The starting design was an antibody Fv modelled against a KTSC domain-containing protein from Xanthomonadaceae.

Target sequence: MAWKKVESYSFGYRHSDKKFWVYYTLENTNTTTQLFVTPTQFTALAQLFTSSQSVNYETTGGYFSTGAHTLA

Starting design: VH: EVQLVESGGGLVQPGGSLRLSCAASGFSFRFSPAHWVRQAPGKGLEWVASIFSLLGSTSYADSVKGRFTISADTSKNTAYLQMNSLRAEDTAVYYCARTDIPFGSGIETEFPYYFDYWGQGTLVTVSS VL: DIQMTQSPSSLSASVGDRVTITCRASQSIDDDLAWYQQKPGKAPKLLIYSASTLQSGVPSRFSGSRSGTDFTLTISSLQPEDFATYYCQQVYSKTSTFGQGTKVEIK

Computed backbone of the complex, before any changes:
């Protein structure tokens, strides 16, 4: 199990064929990944990425997860 | 047709500065990482710096960190390498290269940064 | 940094020979390796990516393979235009590195 910080991302939509995607990179890698998503997944991932100060990716299982939040 | 054209090389004294340009056509640097790779006379290839404008990311080789700055002007489709505090060991032919990020064919596609097109290079000579 | 050790540093071969060049990574890099060809006075050209995938437009006499951290570029039947220097490159880590090069000379 290896967690890596999502270092950068960019969401996209192409109107001609209604395709939705996200590009992302992980810390300490030399690779850009493109992930095609459904419209519902697009919205959910956009909320996940923008609702937290950090997002991490687990490279074995393929999980995107927010960093820890401490509730006061 | 994909083309990369470097310019801005020349003779410079140690401690001097020089700015290299890489003008691209046939693709956009907004959606394709740009790279600088150098080759000292009679020597091998050394990666120098990379930029991906879409993601706002840059990276540098340790040998140039703090002295060189990579940038891009996507409206001019041009990448730049600002070289400061030049040393004799920076003498090399500087190549511009790109990575292709095509639209993927599957649900998830990885694009490791391979250099599929290169310019013909521009010579930088750092000498007294 | 990940060191890429390339061997041999040079070789001479005849047209039609099978040529093998080896590149060893100092750690695991999965299949994140490329091979480039560079002719004198010219820019490098991508031959192989992902260790074994042939770049479009590259003759099928070129092939790549991996065994652990050892990577091999093979030219099945050397042609006169294959006189060049060959470099491997790892793209596994953010700080990409090249091998030192292998010069192939045609007898």
């Amino acid at each position: 199990m290896a967690w890596k910080k999502v270092e950068s991302y960019s969401f996209g939509y192409r109107h001609s064929d209604k395709k939705f995607w996200v590009y992302y990179t992980l810390e300490n890698t030399n690779t850009t990944t493109q992930l095609f998503v459904t419209p519902t997944q697009f919205t959910a991932l956009a909320q996940l990425f923008t609702s937290s100060q950090s997002v991490n990716y687990e490279t074995t299982g393929g999980y995107f997860s927010t960093g820890a939040h401490t509730l006061a | 047709e994909v083309q990369l054209v470097e310019s801005g090389g020349g003779l410079v004294q140690p401690g001097g500065s020089l700015r290299l340009s890489c003008a691209a056509s046939g693709f956009s640097f907004r959606f394709s990482p740009a790279h600088w790779v150098r080759q000292a006379p009679g020597k091998g290839l050394e990666w120098v710096a990379s930029i991906f404008s879409l993601l706002g990311s840059t990276s540098y080789a340790d040998s140039v960190k703090g002295r060189f700055t990579i940038s891009a002007d996507t409206s001019k489709n041009t990448a730049y390498l600002q070289m400061n505090s030049l040393r004799a060991e920076d003498t090399a032919v500087y190549y511009c290269a790109r990575t292709d990020i095509p639209f993927g064919s599957g649900i998830e596609t990885e694009f490791p940064y391979y250099f599929d097109y290169w310019g013909q290079g521009t010579l930088v000579t750092v000498s007294s | 940094d990940i060191q890429m050790t390339q061997s041999p540093s040079s070789l001479s071969a005849s047209v039609g020979d099978r040529v093998t060049i080896t590149c060893r990574a100092s750690q695991s890099i999965d299949d994140d390796l490329a091979w480039y060809q560079q002719k004198p006075g010219k820019a490098p050209k991508l031959l192989i990516y992902s260790a074994s995938t042939l770049q479009s437009g590259v003759p099928s006499r070129f092939s790549g393979s991996r065994s652990g951290t050892d990577f091999t570029l093979t030219i099945s039947s050397l042609q006169p235009e294959d006189f060049a220097t060959y470099y491997c490159q790892q793209v596994y880590s953010k700080t990409s590195t090249f091998g030192q090069g292998t010069k192939v000379e045609i007898k």

Residues were numbered sequentially along each chain, not by an antibody scheme. All structures and binding effects came from computed models of the complex, and none was measured.

Heavy-chain CDR-H3 lay along a target strand, with I107, T109, F111 and Y113 hydrogen-bonded backbone to backbone with target F36, Q34, T32 and N30, respectively. Heavy-chain F103 rested against target R14, W21 and F36, while L54 and L55 of CDR-H2 covered target S10 and Y23. Light-chain K94 formed a salt bridge with target E7. This design was the first baseline, the running best on which each variant was built.

## Variant 1

The replacements were heavy-chain G to L at position 104 and I to L at position 107, with light-chain V to L at position 91. Affinity was estimated to be far lower than the baseline's.

Heavy-chain G104 and I107 had bonded through their backbones to target Q34 and F36, and light-chain V91 had grazed target N30. The variant could not be placed reliably, leaving the cause unresolved.

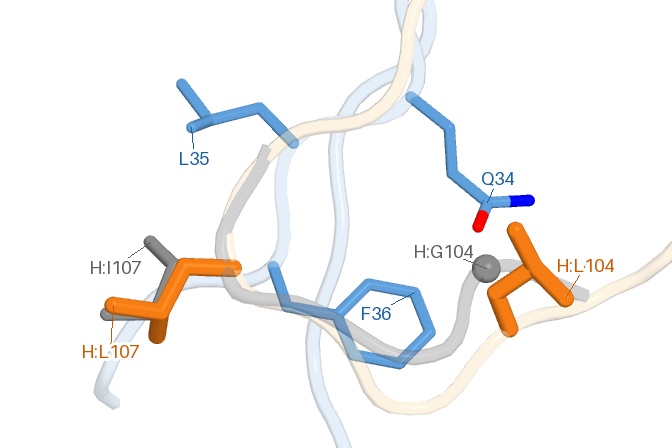
Heavy-chain G to L at position 104 and I to L at position 107 near target Q34, L35 and F36, with old side chains gray, new ones orange and target residues blue. The close-ups each come from a single predicted structure, whose polar contacts are dashed; the discussion ignores those that don't recur across predictions.

## Variant 2

Given heavy-chain P to Q at position 112 and Y to T at position 113, predicted binding dropped.

Glutamine kept proline's contact with target T31. Threonine still hydrogen-bonded to target N30, but lacked tyrosine's backbone pairing, its packing across target N30 to T32 and its bond to T32. Losing the ring's broad coverage was a plausible cause.

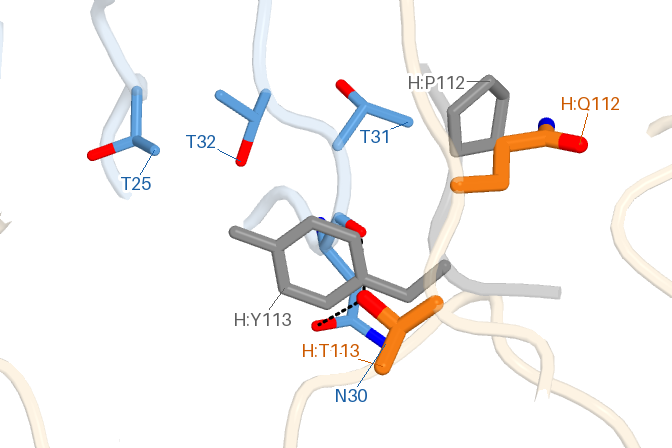
Heavy-chain P to Q at position 112 and Y to T at position 113 near target N30, T31 and T32.

## Variant 3

With heavy-chain L to Q at position 55, G to F at position 104 and E to Y at position 110, modelled association was strongly disfavored relative to the baseline.

The leucine had covered target Y9, S10 and Y23, the glycine had bonded to target Q34, and the glutamate had met target T31. No dependable pose emerged to show which change mattered.

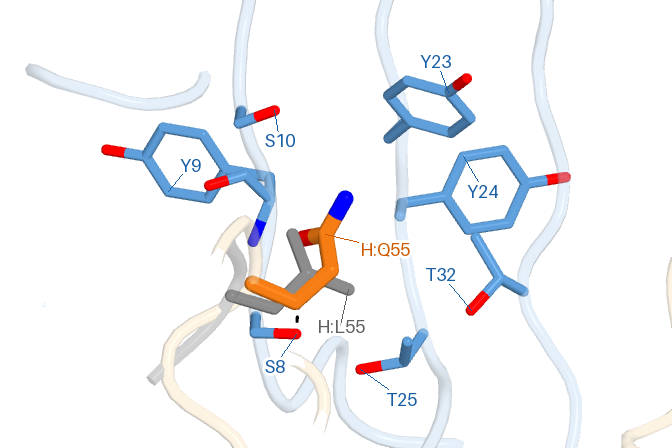
Heavy-chain L to Q at position 55 near target Y9, S10 and Y23.

## Variant 4

The variant with heavy-chain I to L at position 107 and light-chain S to D at position 96 was predicted to bind about as strongly as the baseline, and was not kept.

Leucine preserved the backbone bond to target F36, which needs no particular side chain. Aspartate gave up only serine's faint contact with target N30.

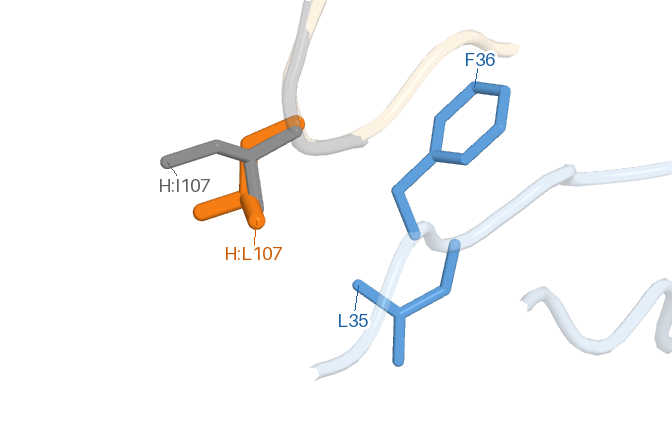
Heavy-chain I to L at position 107 beside target L35 and F36.

## Variant 5

Heavy-chain I to S at position 107 was paired with light-chain D to Y at position 32. Estimated affinity was higher than the baseline's.

Serine also retained the backbone bond to target F36. Tyrosine brushed target T31, whereas aspartate had made no lasting contact. These small differences did not clearly explain the gain. Both replacements entered the baseline.

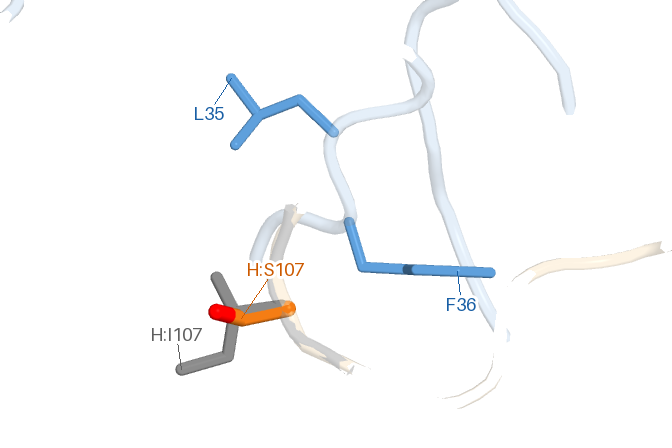
Heavy-chain I to S at position 107 beside target L35 and F36.

## Variant 6

After heavy-chain P to S at position 102 and Y to R at position 113, computed binding fell sharply.

The proline had only skimmed target Q34, while the tyrosine had spanned target N30 to T32. The new pose was uncertain, but loss of aromatic packing or of proline's rigidity could have contributed.

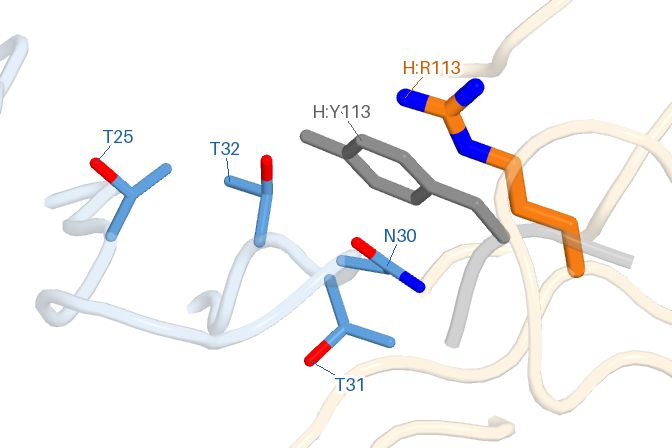
Heavy-chain Y to R at position 113 near target N30, T31 and T32.

## Variant 7

For the binder carrying heavy-chain E to N at position 108 and light-chain K to N at position 94, predicted association was less favorable than the baseline's.

The glutamate's hydrogen bond to target Y24 and packing against T33 and L35 gave way to glancing contacts. Light-chain N94 still met target N28 but, being neutral, lost the salt bridge to target E7. Either loss could have mattered.

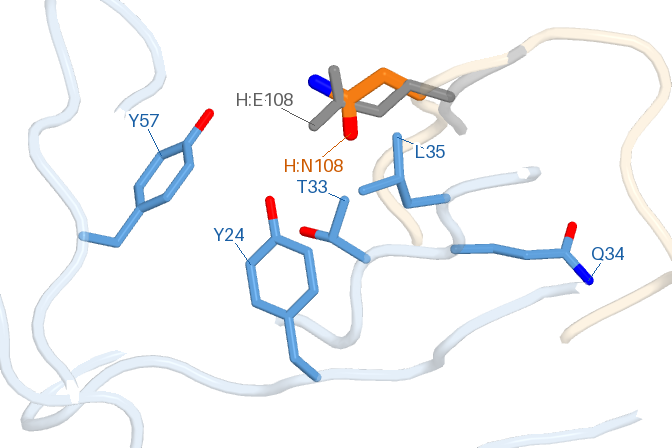
Heavy-chain E to N at position 108 near target Y24, T33 and L35.

## Variant 8

With heavy-chain G to S at position 104 and light-chain S to T at position 93, the variant was expected to bind about as strongly as the baseline, which stayed unchanged.

Heavy-chain S104 kept the backbone bond to target Q34 and added a side-chain bond. Light-chain T93 remained at the fringe of target N28 to N30. The new hydrogen bonding may merely have replaced bonds to water.

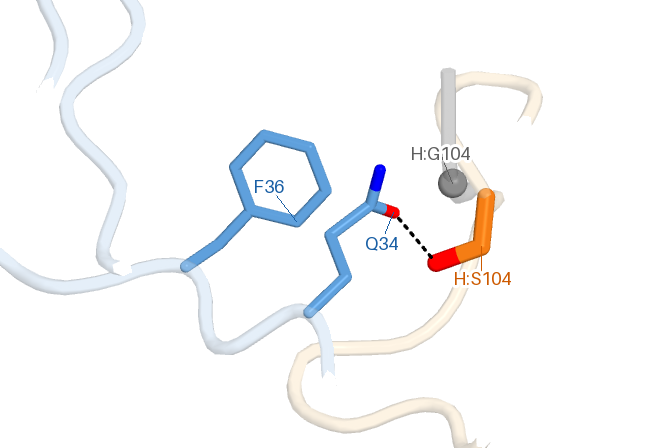
Heavy-chain G to S at position 104 beside target Q34 and F36.

## Variant 9

Heavy-chain T to K at position 109 and E to W at position 110 gave an estimated affinity far below the baseline's.

Lysine held the backbone bond to target Q34, and tryptophan extended glutamate's packing from target T31 to include T33. The contacts did not account for the decline.

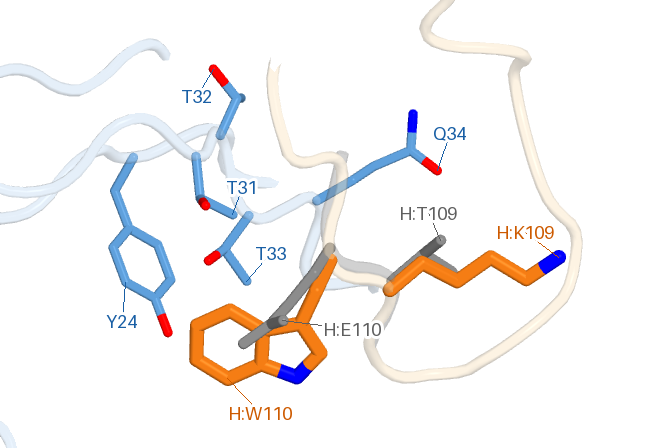
Heavy-chain T to K at position 109 and E to W at position 110 along target T31 to Q34.

## Variant 10

Given heavy-chain T to S at position 109 and E to R at position 110, plus light-chain S to N at position 96, predicted binding rose.

Heavy-chain S109 stayed paired with target Q34, and arginine lay against target T33 where glutamate had met T31. Light-chain N96, like the serine, only grazed target N30. Elsewhere, heavy-chain L55 regained packing against target Y23, while heavy-chain E108 lost its bond to target Y24. Arginine's long, flexible chain may have suited this threonine-rich strand, though its effect was not isolated. All three replacements were carried forward.

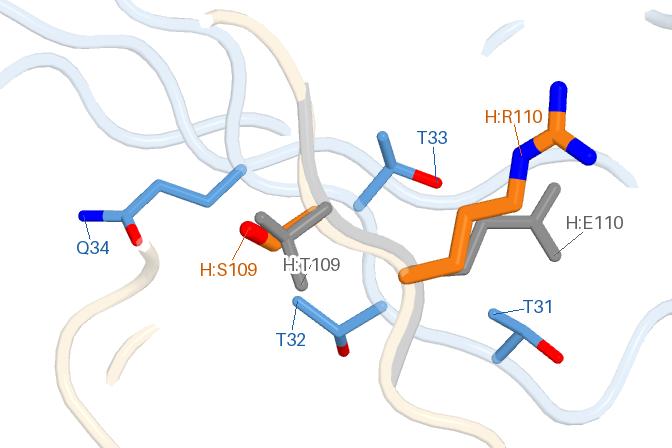
Heavy-chain T to S at position 109 and E to R at position 110 along target T31 to Q34.

## Variant 11

With heavy-chain R to H at position 110, and light-chain S to T at position 93 and N to L at position 96, modelled association was heavily disfavored against the new baseline.

Histidine kept the packing against target T33 and added a hydrogen bond, and both light-chain positions stayed marginal. However, heavy-chain Y113 lost its packing against target T31 and its bond to T32, and heavy-chain L55 loosened from target Y23. These indirect losses may have outweighed the local gain.

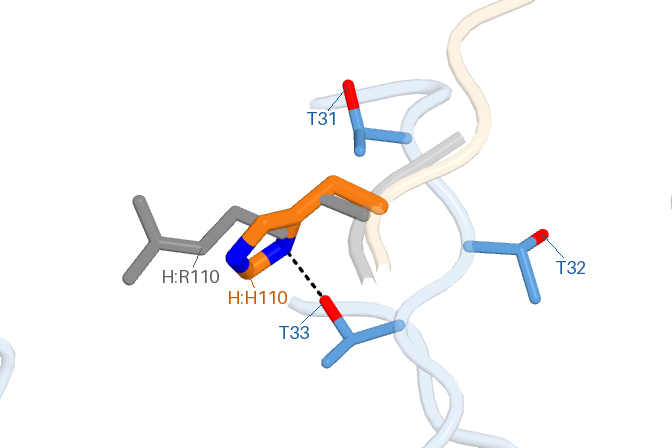
Heavy-chain R to H at position 110 near target T31, T32 and T33.

## Variant 12

The variant with heavy-chain S to H at position 57 and light-chain V to L at position 91 was predicted to bind much less strongly.

Faint contacts with target S8 and N30, respectively, became hydrogen bonds. Yet packing was lost between heavy-chain L55 and target Y23, heavy-chain P112 and target T31, and light-chain K94 and target N28. The larger residues possibly shifted the fit.

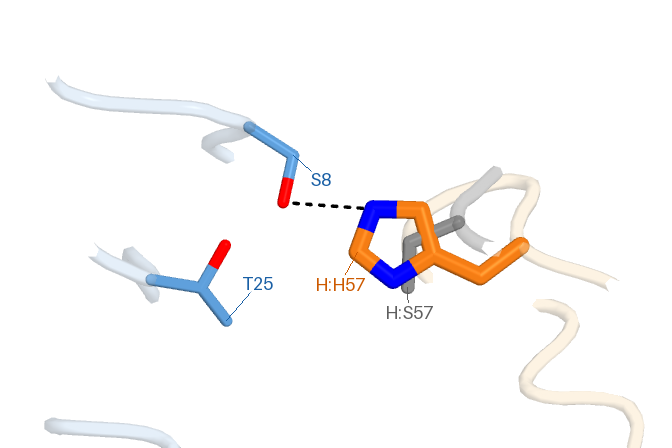
Heavy-chain S to H at position 57 near target S8 and T25.

## Variant 13

Heavy-chain S to T at position 28 and S to P at position 53 left estimated affinity close to the baseline's.

Neither position engaged the target consistently before or after, although heavy-chain L55 lost its packing against target Y23. The baseline was retained.

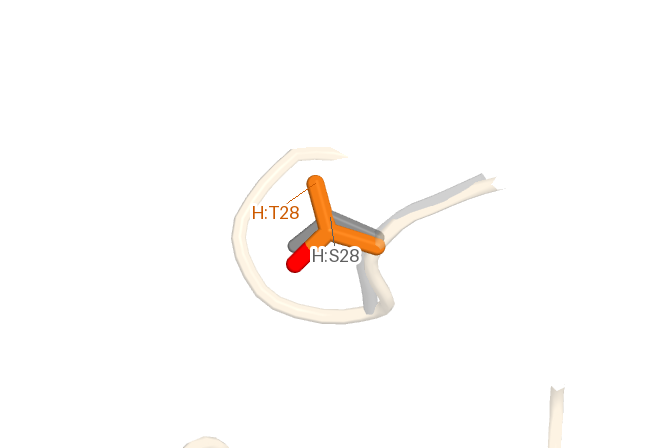
Heavy-chain S to T at position 28, with no target residue close enough to draw.

## Variant 14

After heavy-chain P to L at position 102, with light-chain S to R at position 93 and N to D at position 96, computed binding dropped steeply.

The proline had lightly touched target Q34, and the light-chain pair had bordered the target's N28 to N30 loop. Without a trustworthy new pose, such slight contacts offered no explanation.

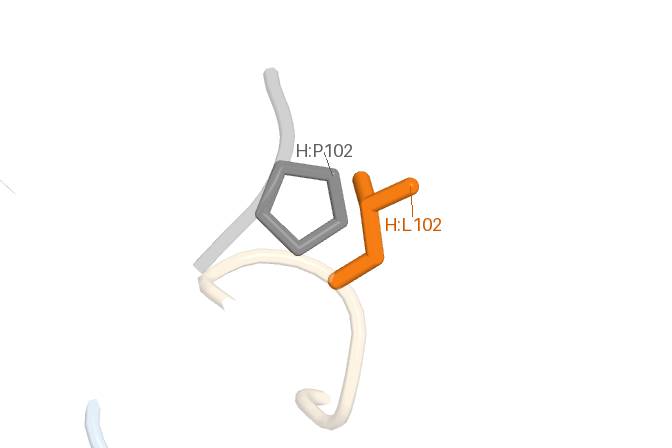
Heavy-chain P to L at position 102, laid onto the earlier design's pose, with no target residue in drawing range.

## Variant 15

For the binder carrying heavy-chain I to W at position 101 and light-chain Y to D at position 92, predicted association was far less favorable than the baseline's.

The isoleucine had brushed target Y23 and T32, and the tyrosine target N28 to N30. The variant's placement was unreliable, so crowding by tryptophan or a poorly accommodated charge remained conjecture.

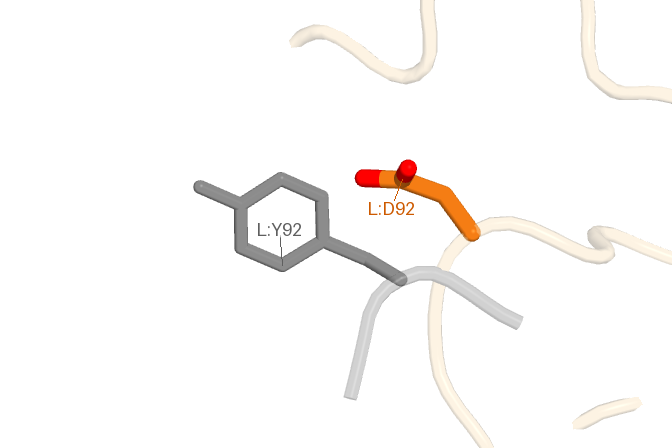
Light-chain Y to D at position 92, with no target residue near enough to show.

## Variant 16

With heavy-chain E to G at position 108, S to K at position 109 and F to P at position 111, the variant was expected to bind far more weakly.

Glycine traded packing against target T33 and L35 for a backbone bond to target Q34, with which lysine also paired. Proline, which has no backbone NH, rested against target T33 and Q34 without phenylalanine's bond to T32. Heavy-chain S107 and Y113 also lost their backbone bonds to target F36 and N30, suggesting that the strand pairing had frayed.

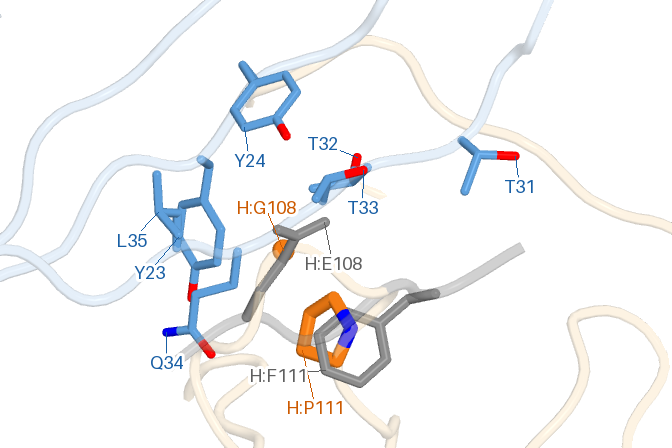
Heavy-chain E to G at position 108 and F to P at position 111 along target T31 to L35.

## Variant 17

Heavy-chain S to T at position 28 and D to Y at position 100 gave an estimated affinity near the baseline's.

Neither the old nor the new residues held a steady target contact, consistent with the level result. The replacements were not kept.

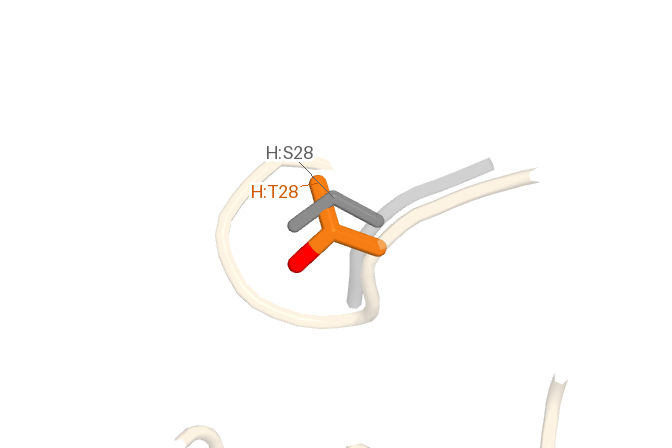
Heavy-chain S to T at position 28, with no target residue within drawing distance.

## Final design

Variant 10 was the best overall, with predicted binding far better than at the start and a moderately confident modelled interface. It carried heavy-chain S107, S109 and R110 and light-chain Y32 and N96.

Final sequence: VH: EVQLVESGGGLVQPGGSLRLSCAASGFSFRFSPAHWVRQAPGKGLEWVASIFSLLGSTSYADSVKGRFTISADTSKNTAYLQMNSLRAEDTAVYYCARTDIPFGSGSESRFPYYFDYWGQGTLVTVSS VL: DIQMTQSPSSLSASVGDRVTITCRASQSIDDYLAWYQQKPGKAPKLLIYSASTLQSGVPSRFSGSRSGTDFTLTISSLQPEDFATYYCQQVYSKTNTFGQGTKVEIK

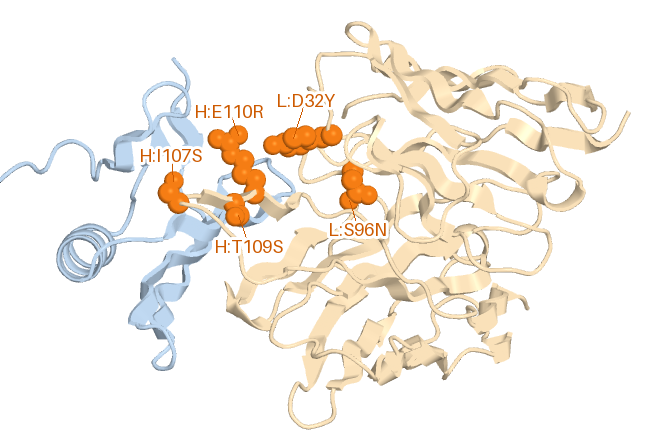
The whole final complex, with the target pale blue, the binder pale orange and side chains that differ from the start as orange spheres.

The predictions favored a heavy-chain CDR-H3 paired through its backbone at positions 107, 109, 111 and 113 with target F36, Q34, T32 and N30. Serine sufficed at heavy-chain 107 and 109, alongside glutamate at 108, flexible arginine at 110, aromatic tyrosine at 113 and a small residue at 104. Around that strand, the best model retained hydrophobic heavy-chain F52, L54, L55 and F103, and positive light-chain K94 opposite target E7.

Disfavored variants had, in the heavy chain, bulk at 104, lysine at 109, rings at 110, proline at 111, or loss of P102, E108 or Y113, and in the light chain, leucine at 91. Each came with other replacements, so these were cautions rather than isolated effects. Overall, the models favored preserving the strand pairing and its surrounding packing over adding hydrogen bonds at their expense.